Interviewer: The target is a LexA repressor DNA-binding domain-containing protein from Jeotgalibacillus.

Target sequence: METKVTAALTPAQRKVFRAIIQFMDQNHYPPTVREVADLAGNLSTSTVHAHLQKIREKGYIGFISTKPRALWINERSETAYEQYSANHI

Starting minibinder: SEEEQRELKEEVAPMLRRNVRYLIRFLRRIVRRGRREGKSKEEIIEEVKREGARFFQNSGFLFELIKDNPEPEQRFKRKLREVLAKVRAQ

Structure prediction before any mutation:
């Protein structure tokens, strides 16, 4: 679901961001890049890395590309996470 | 840089606290669902322990990154013990 919080992201970036949110809602720990890639529609990990870089630059996530599961959503993104969780019954 | 690392640590600690809050909420849902479905105490305890262990293992780098601030990990362990104790008491 598109929200005001994610309007600055391109459609491809929103797809990756929603995959992160979905994973976090289901598991409550950070996904790997491969897990994000699978959830976002079987993207390559290099494509996901590129999107993660842009999403980080736009201030939605923290991300350390060389460390396992080193990805977190920040306060700017909390509203999008809450809206996603509210829409799943 | 050292300043960038400090800023990362300050960002991660509140996010881990939030993730712990959501995990504990999820674990309480597991308990309620297990009771509705007639699962045994032992089965519910096993599921809660398994999900707690997965959370901790898969958050391991982030907990290590902020090990100088032990509050998020201590909160996780305390809250998990509380969930388990409640299942055992019933």
């Amino acid at each position: 679901m598109e929200t005001k919080v994610t309007a600055a992201l391109t459609p491809a970036q929103r797809k990756v961001f929603r995959a992160i949110i979905q994973f976090m809602d289901q598991n409550h720990y950070p996904p790997t890049v491969r897990e994000v890639a699978d959830l976002a529609g079987n993207l390559s990990t290099s494509t996901v890395h590129a999107h993660l870089q842009k999403i980080r630059e736009k201030g939605y996530i923290g991300f350390i590309s060389t460390k396992p599961r080193a990805l977190w959503i920040n306060e700017r993104s909390e509203t999008a996470y809450e809206q996603y969780s509210a829409n799943h019954i | 840089s050292e300043e960038e690392q400090r800023e990362l640590k300050e960002e991660v600690a509140p996010m881990l606290r939030r993730n712990v809050r959501y995990l504990i909420r999820f674990l309480r849902r597991i308990v309620r669902r297990g009771r509705r479905e007639g699962k045994s105490k032992e089965e519910i305890i096993e599921e809660v322990k398994r999900e707690g262990a997965r959370f901790f293992q898969n958050s391991g780098f982030l907990f290590e990154l902020i090990k100088d601030n032990p509050e998020p990990e201590q909160r996780f362990k305390r809250k998990l013990r509380e969930v388990l104790a409640k299942v055992r008491a019933q």

Designer: All structures and binding effects discussed here are predicted, not measured.

Interviewer: Does mutating the binder's Asn58 to Gln, in helix 2, weaken or strengthen its predicted grip?

Designer: Weakens it. Both side chains lie against the target's Tyr29 and Arg69, but the longer Gln hydrogen-bonds to Arg69 instead of Tyr29, apparently a poor trade here.

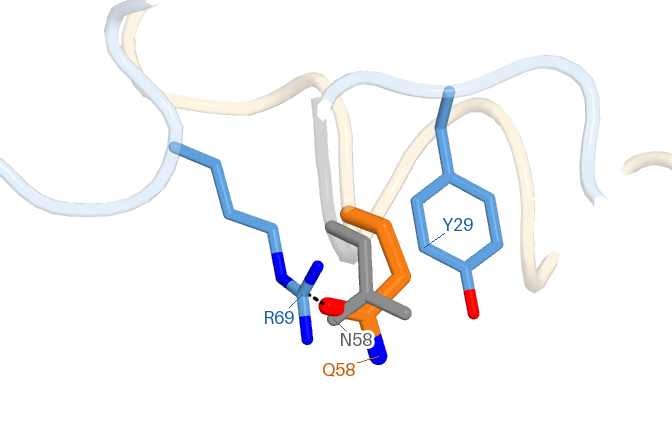
Asn58 to Gln, with the old side chain gray, the new one orange, and target Tyr29 and Arg69 blue. Here and below, any dashes link polar atoms that lie close in one sampled model; a bond that most other predictions lack is treated as absent in the text.

Interviewer: Is predicted binding preserved with Phe55 to Tyr, also in helix 2?

Designer: No, it's reduced. Either ring meets target His28, and binder Tyr22 even gains a hydrogen bond to target Glu82. The contacts don't explain the loss.

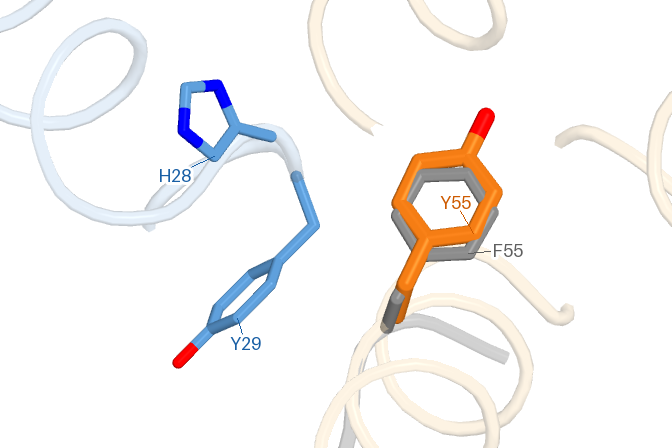
Phe55 to Tyr, beside target His28 and Tyr29.

Interviewer: Label Phe61 to Leu, further along that helix: gain, loss, or neutral?

Designer: A predicted loss. Phe spans target Ile64, Lys67 and Ala70. Leu keeps Lys67 and adds Pro68 but gives up Ile64 and Ala70, suggesting that the ring's reach matters.

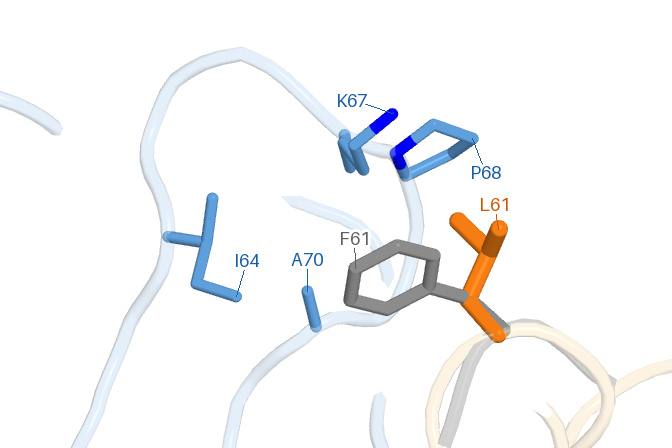
Phe61 to Leu, with target Ile64, Lys67, Pro68 and Ala70.

Interviewer: Does Val12 to Ile, in helix 1, cost us anything?

Designer: Yes, modelled binding drops. Both touch target Trp72, but binder Phe61 loses target Ile64. The extra bulk may disturb the neighboring fit.

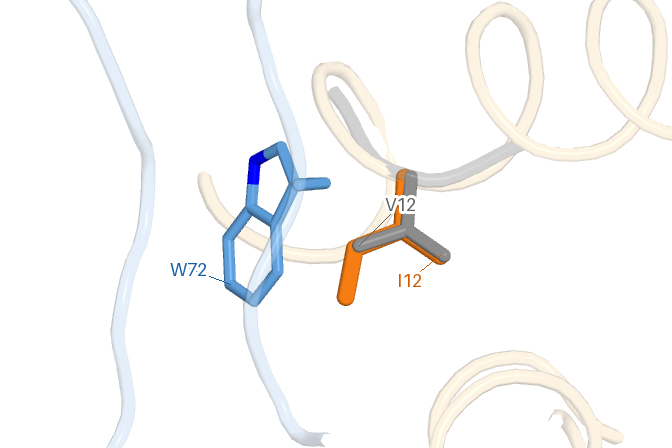
Val12 to Ile, beside target Trp72.

Interviewer: Evaluate Phe55 to Asn: better binder, worse, or equivalent?

Designer: Worse, by prediction. Asn hydrogen-bonds to the backbone of target His28 and leans on Tyr29, which seemingly cannot replace the ring's packing against His28.

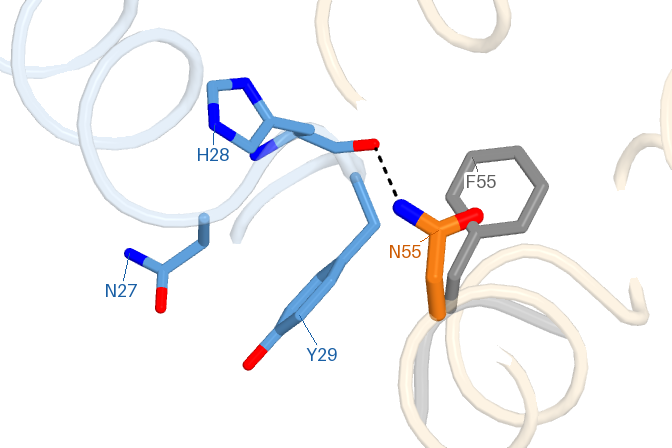
Phe55 to Asn, with target Asn27, His28 and Tyr29.

Interviewer: Rate Phe61 to His: helps, hurts, or neutral?

Designer: It hurts predicted binding badly. His trades Phe's target partners for Pro68 alone. Binder Asn58 also loses its hydrogen bond to target Tyr29, and binder Leu62 leaves target Trp72. A smaller, polar ring probably suits this nonpolar patch poorly.

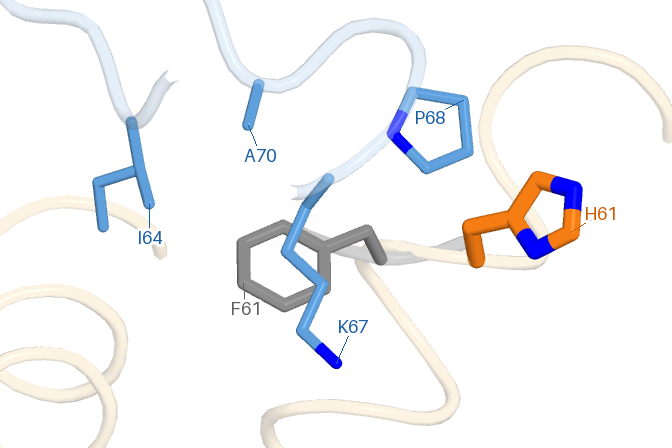
Phe61 to His, with target Ile64, Lys67, Pro68 and Ala70.

Interviewer: Does Arg18 to Glu, in helix 1, weaken or strengthen the grip?

Designer: It greatly weakens the predicted grip. Arg forms a salt bridge with target Glu78, whereas the variant cannot be placed reliably. Repulsion between the glutamates is a plausible cause.

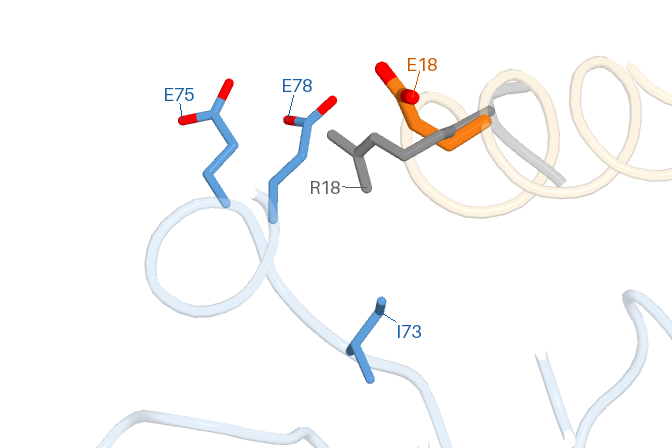
Arg18 to Glu, laid onto the parent's pose, with target Ile73, Glu75 and Glu78.

Interviewer: Is binding preserved with Tyr22 to Phe, a helical turn along?

Designer: Yes, essentially preserved in the model. Phe keeps target Tyr81 and adds His28 and Ser85, so the hydroxyl looks dispensable. The starting design remains the parent, on which the next mutation is made.

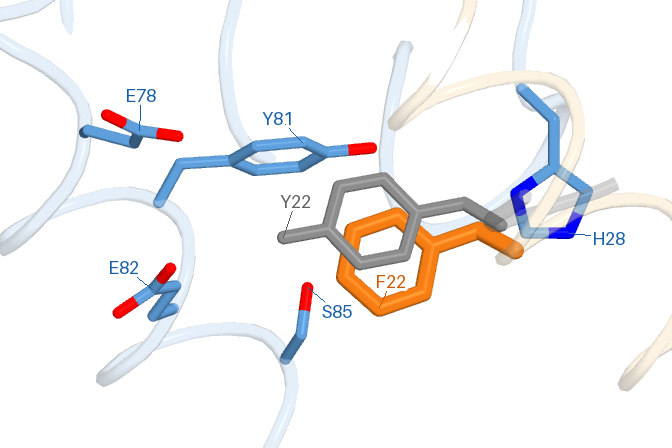
Tyr22 to Phe, with target His28, Tyr81 and Ser85.

Interviewer: Is Arg18 to Tyr a gain, a loss, or neutral?

Designer: A computed loss. Tyr rests against target Glu78 and Tyr81 but cannot form the salt bridge. As with Glu, removing the positive charge appears costly.

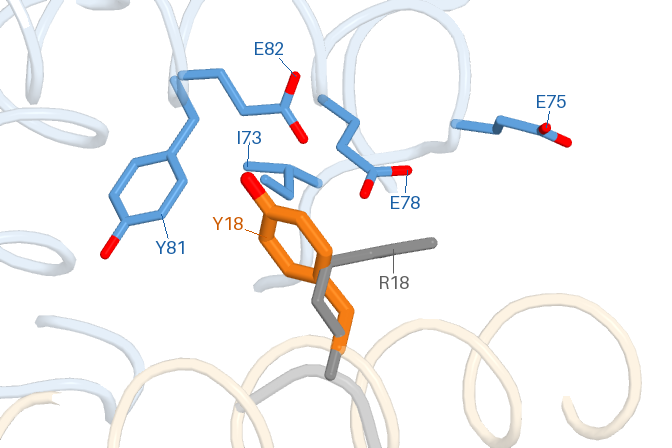
Arg18 to Tyr, with target Ile73, Glu78 and Tyr81.

Interviewer: Does Phe55 to Leu cost us anything?

Designer: Yes, a great deal of predicted binding. The parent's ring sits against target His28, while the variant has no trustworthy placement. Hydrophobicity alone seems insufficient here.

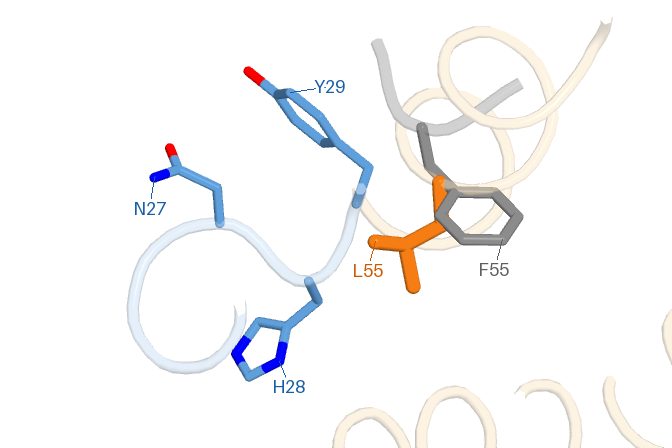
Phe55 to Leu, with target Asn27, His28 and Tyr29.

Interviewer: Does Tyr22 to Leu make a better, worse, or equivalent binder?

Designer: A better one, by prediction, and it becomes the parent. Leu keeps target Tyr81 and adds His28. Binder Asn19 gains a hydrogen bond to the His28 backbone, and binder Met15 reaches target Met24. Since Phe also reaches His28 without benefit, the gain may come from the smaller Leu letting its neighbors settle in.

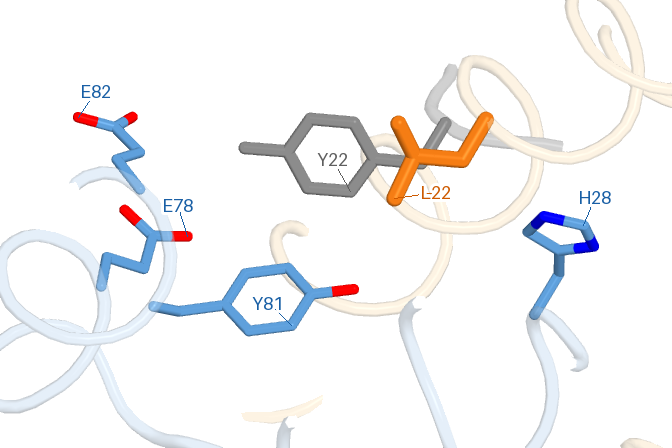
Tyr22 to Leu, with target His28 and Tyr81.

Interviewer: On that parent, does Phe61 to Tyr help, hurt, or do neither?

Designer: It hurts modelled binding. Tyr contacts target Lys67 and Pro68, and hydrogen bonds to target His28 and Tyr29 disappear elsewhere. Like Leu and His, it misses Ile64 and Ala70, which may be their shared problem.

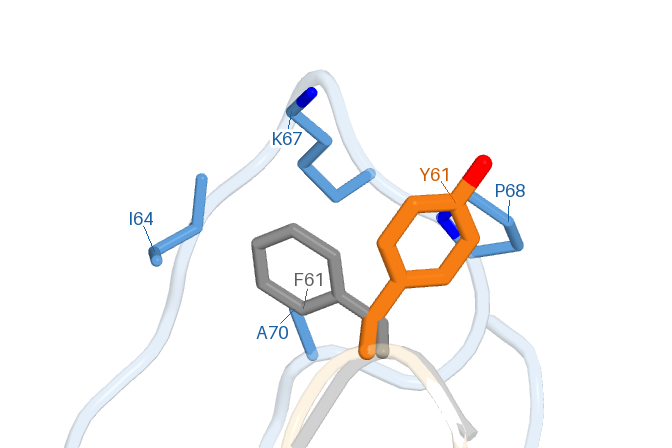
Phe61 to Tyr, with target Ile64, Lys67, Pro68 and Ala70.

Interviewer: Does Val12 to Tyr weaken or strengthen the grip?

Designer: It sharply weakens the expected grip. Val nestles against target Trp72, but with Tyr the binder's position is uncertain. Together with the Ile result, this suggests little spare room.

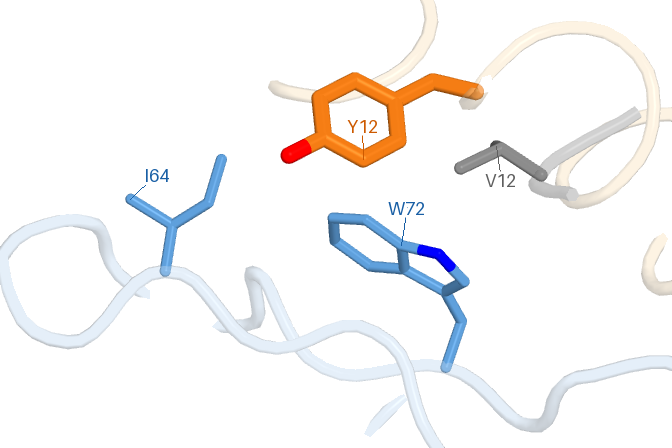
Val12 to Tyr, with target Ile64 and Trp72.

Interviewer: Is binding preserved with Glu11 to Ser, next door?

Designer: Yes, predicted binding essentially holds. Glu touches and hydrogen-bonds to target Trp72, while Ser meets Asn74 instead, so that bond looks optional. The parent keeps Glu.

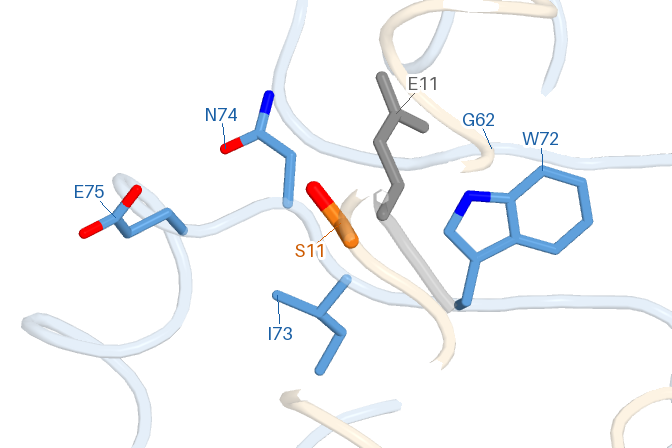
Glu11 to Ser, with target Trp72 and Asn74.

Interviewer: Label Phe55 to Trp: gain, loss, or neutral?

Designer: A large predicted loss. Trp keeps target His28, bonds to its backbone and adds Tyr29. However, binder Asn19 loses His28 and binder Met15 loses target Met24. The bigger ring may make its contacts at helix 1's expense.

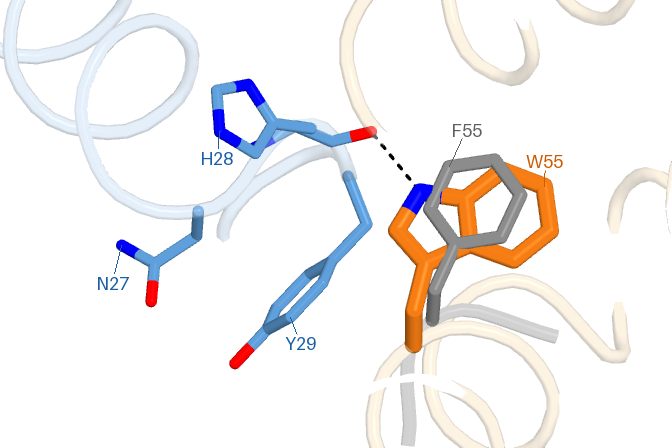
Phe55 to Trp, with target Asn27, His28 and Tyr29.

Interviewer: Does Ser59 to Met, in helix 2, cost anything?

Designer: Yes, computed binding falls steeply. Ser only grazes target Tyr29 and Pro30. Met presses against both, the binder shifts, and the same Asn19 and Met15 contacts vanish. The long side chain probably acts as a wedge.

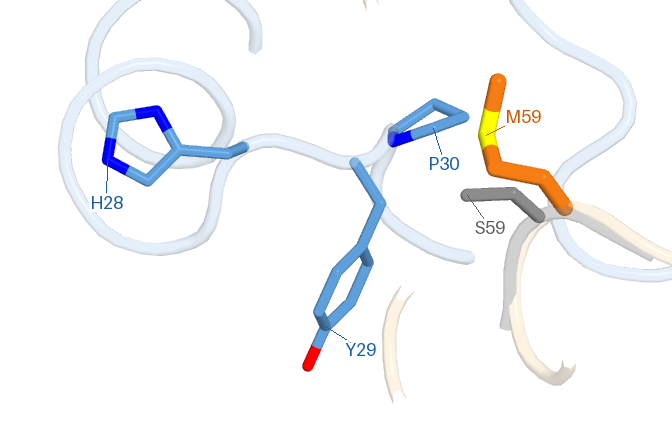
Ser59 to Met, with target His28, Tyr29 and Pro30.

Interviewer: Evaluate Met15 to Gly, in helix 1: better, worse, or equivalent?

Designer: A better predicted binder, so this step gives the new parent. Met contacts target Met24 and Trp72, whereas Gly just brushes Trp72 and Ile73. The binder shifts: its Leu8 moves from Trp72 to Ile64, and its Arg18 bonds to the Ile73 backbone, though its Glu11 and Asn19 lose hydrogen bonds. Removing bulk may let the helix sit better against the target's strand.

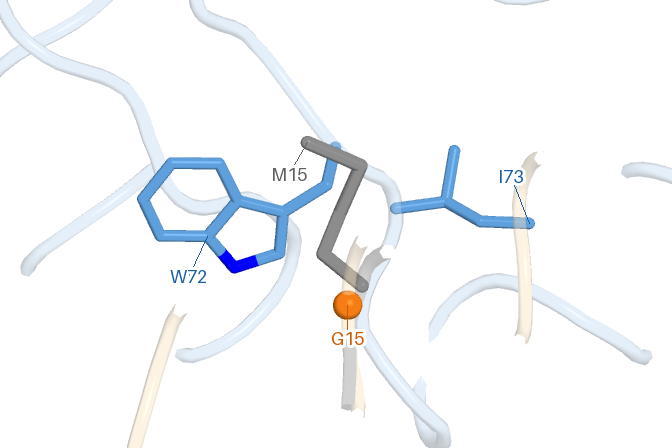
Met15 to Gly, with the old binder laid onto the new pose, beside target Trp72 and Ile73.

Interviewer: Rate Phe26 to Gly, later in that helix: helps, hurts, or neutral?

Designer: It helps predicted binding and is kept. Phe lies against target His28, which Gly hardly reaches. Binder Leu23 now packs against His28, binder Glu51 hydrogen-bonds to it, and binder Arg29 forms a salt bridge with target Asp25. Losing the ring plausibly gives them access.

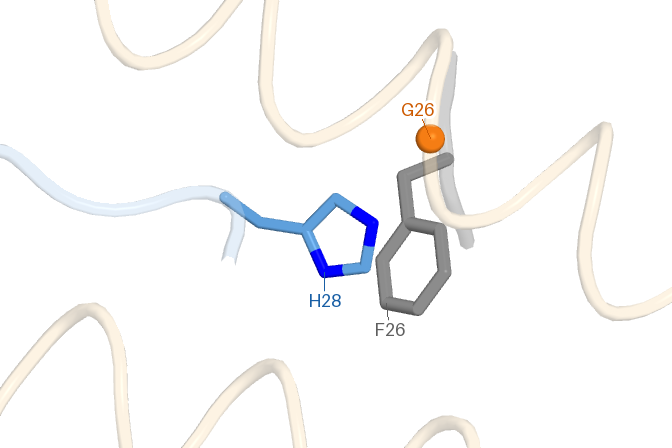
Phe26 to Gly, beside target His28.

Interviewer: Which design is best overall?

Designer: The one combining Tyr22 to Leu, Met15 to Gly and Phe26 to Gly, which is predicted to bind far better than the start, with a confidently modelled interface.

Its sequence: SEEEQRELKEEVAPGLRRNVRLLIRGLRRIVRRGRREGKSKEEIIEEVKREGARFFQNSGFLFELIKDNPEPEQRFKRKLREVLAKVRAQ

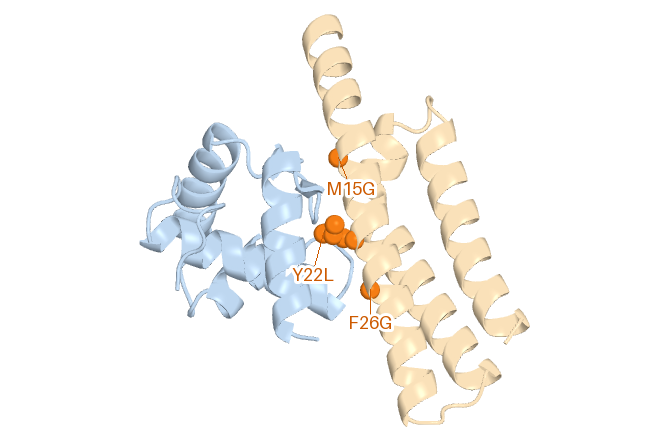
The final complex, with the target pale blue, the binder pale orange, and side chains that differ from the start as orange spheres.

Interviewer: What does this target want from a binder?

Designer: The predictions favor nonpolar cover over target Ile64, Ala70 and Trp72, supplied by binder Leu8, Val12, Phe61 and Leu62. Around target Tyr29 they favor binder Phe55 and Asn58. Phe beats every replacement tried at both 55 and 61.

Along helix 1, they favor Leu at 22, against target Ile73 and Tyr81, and Gly at 15 and 26, apparently to make room. Polar contacts complete the modelled interface: binder Arg18 and Asn19 hydrogen-bond to the target's strand backbone, while binder Arg21, Arg25 and Arg29 pair with target Glu78, Glu82 and Asp25, respectively. Of those binder residues, only Arg18 is tested by mutation.

The predictions argue against extra bulk at binder positions 12, 58 and 59, and against removing the positive charge at 18. They also favor judging a mutation by the whole interface, since a side chain can gain contacts while its neighbors lose theirs.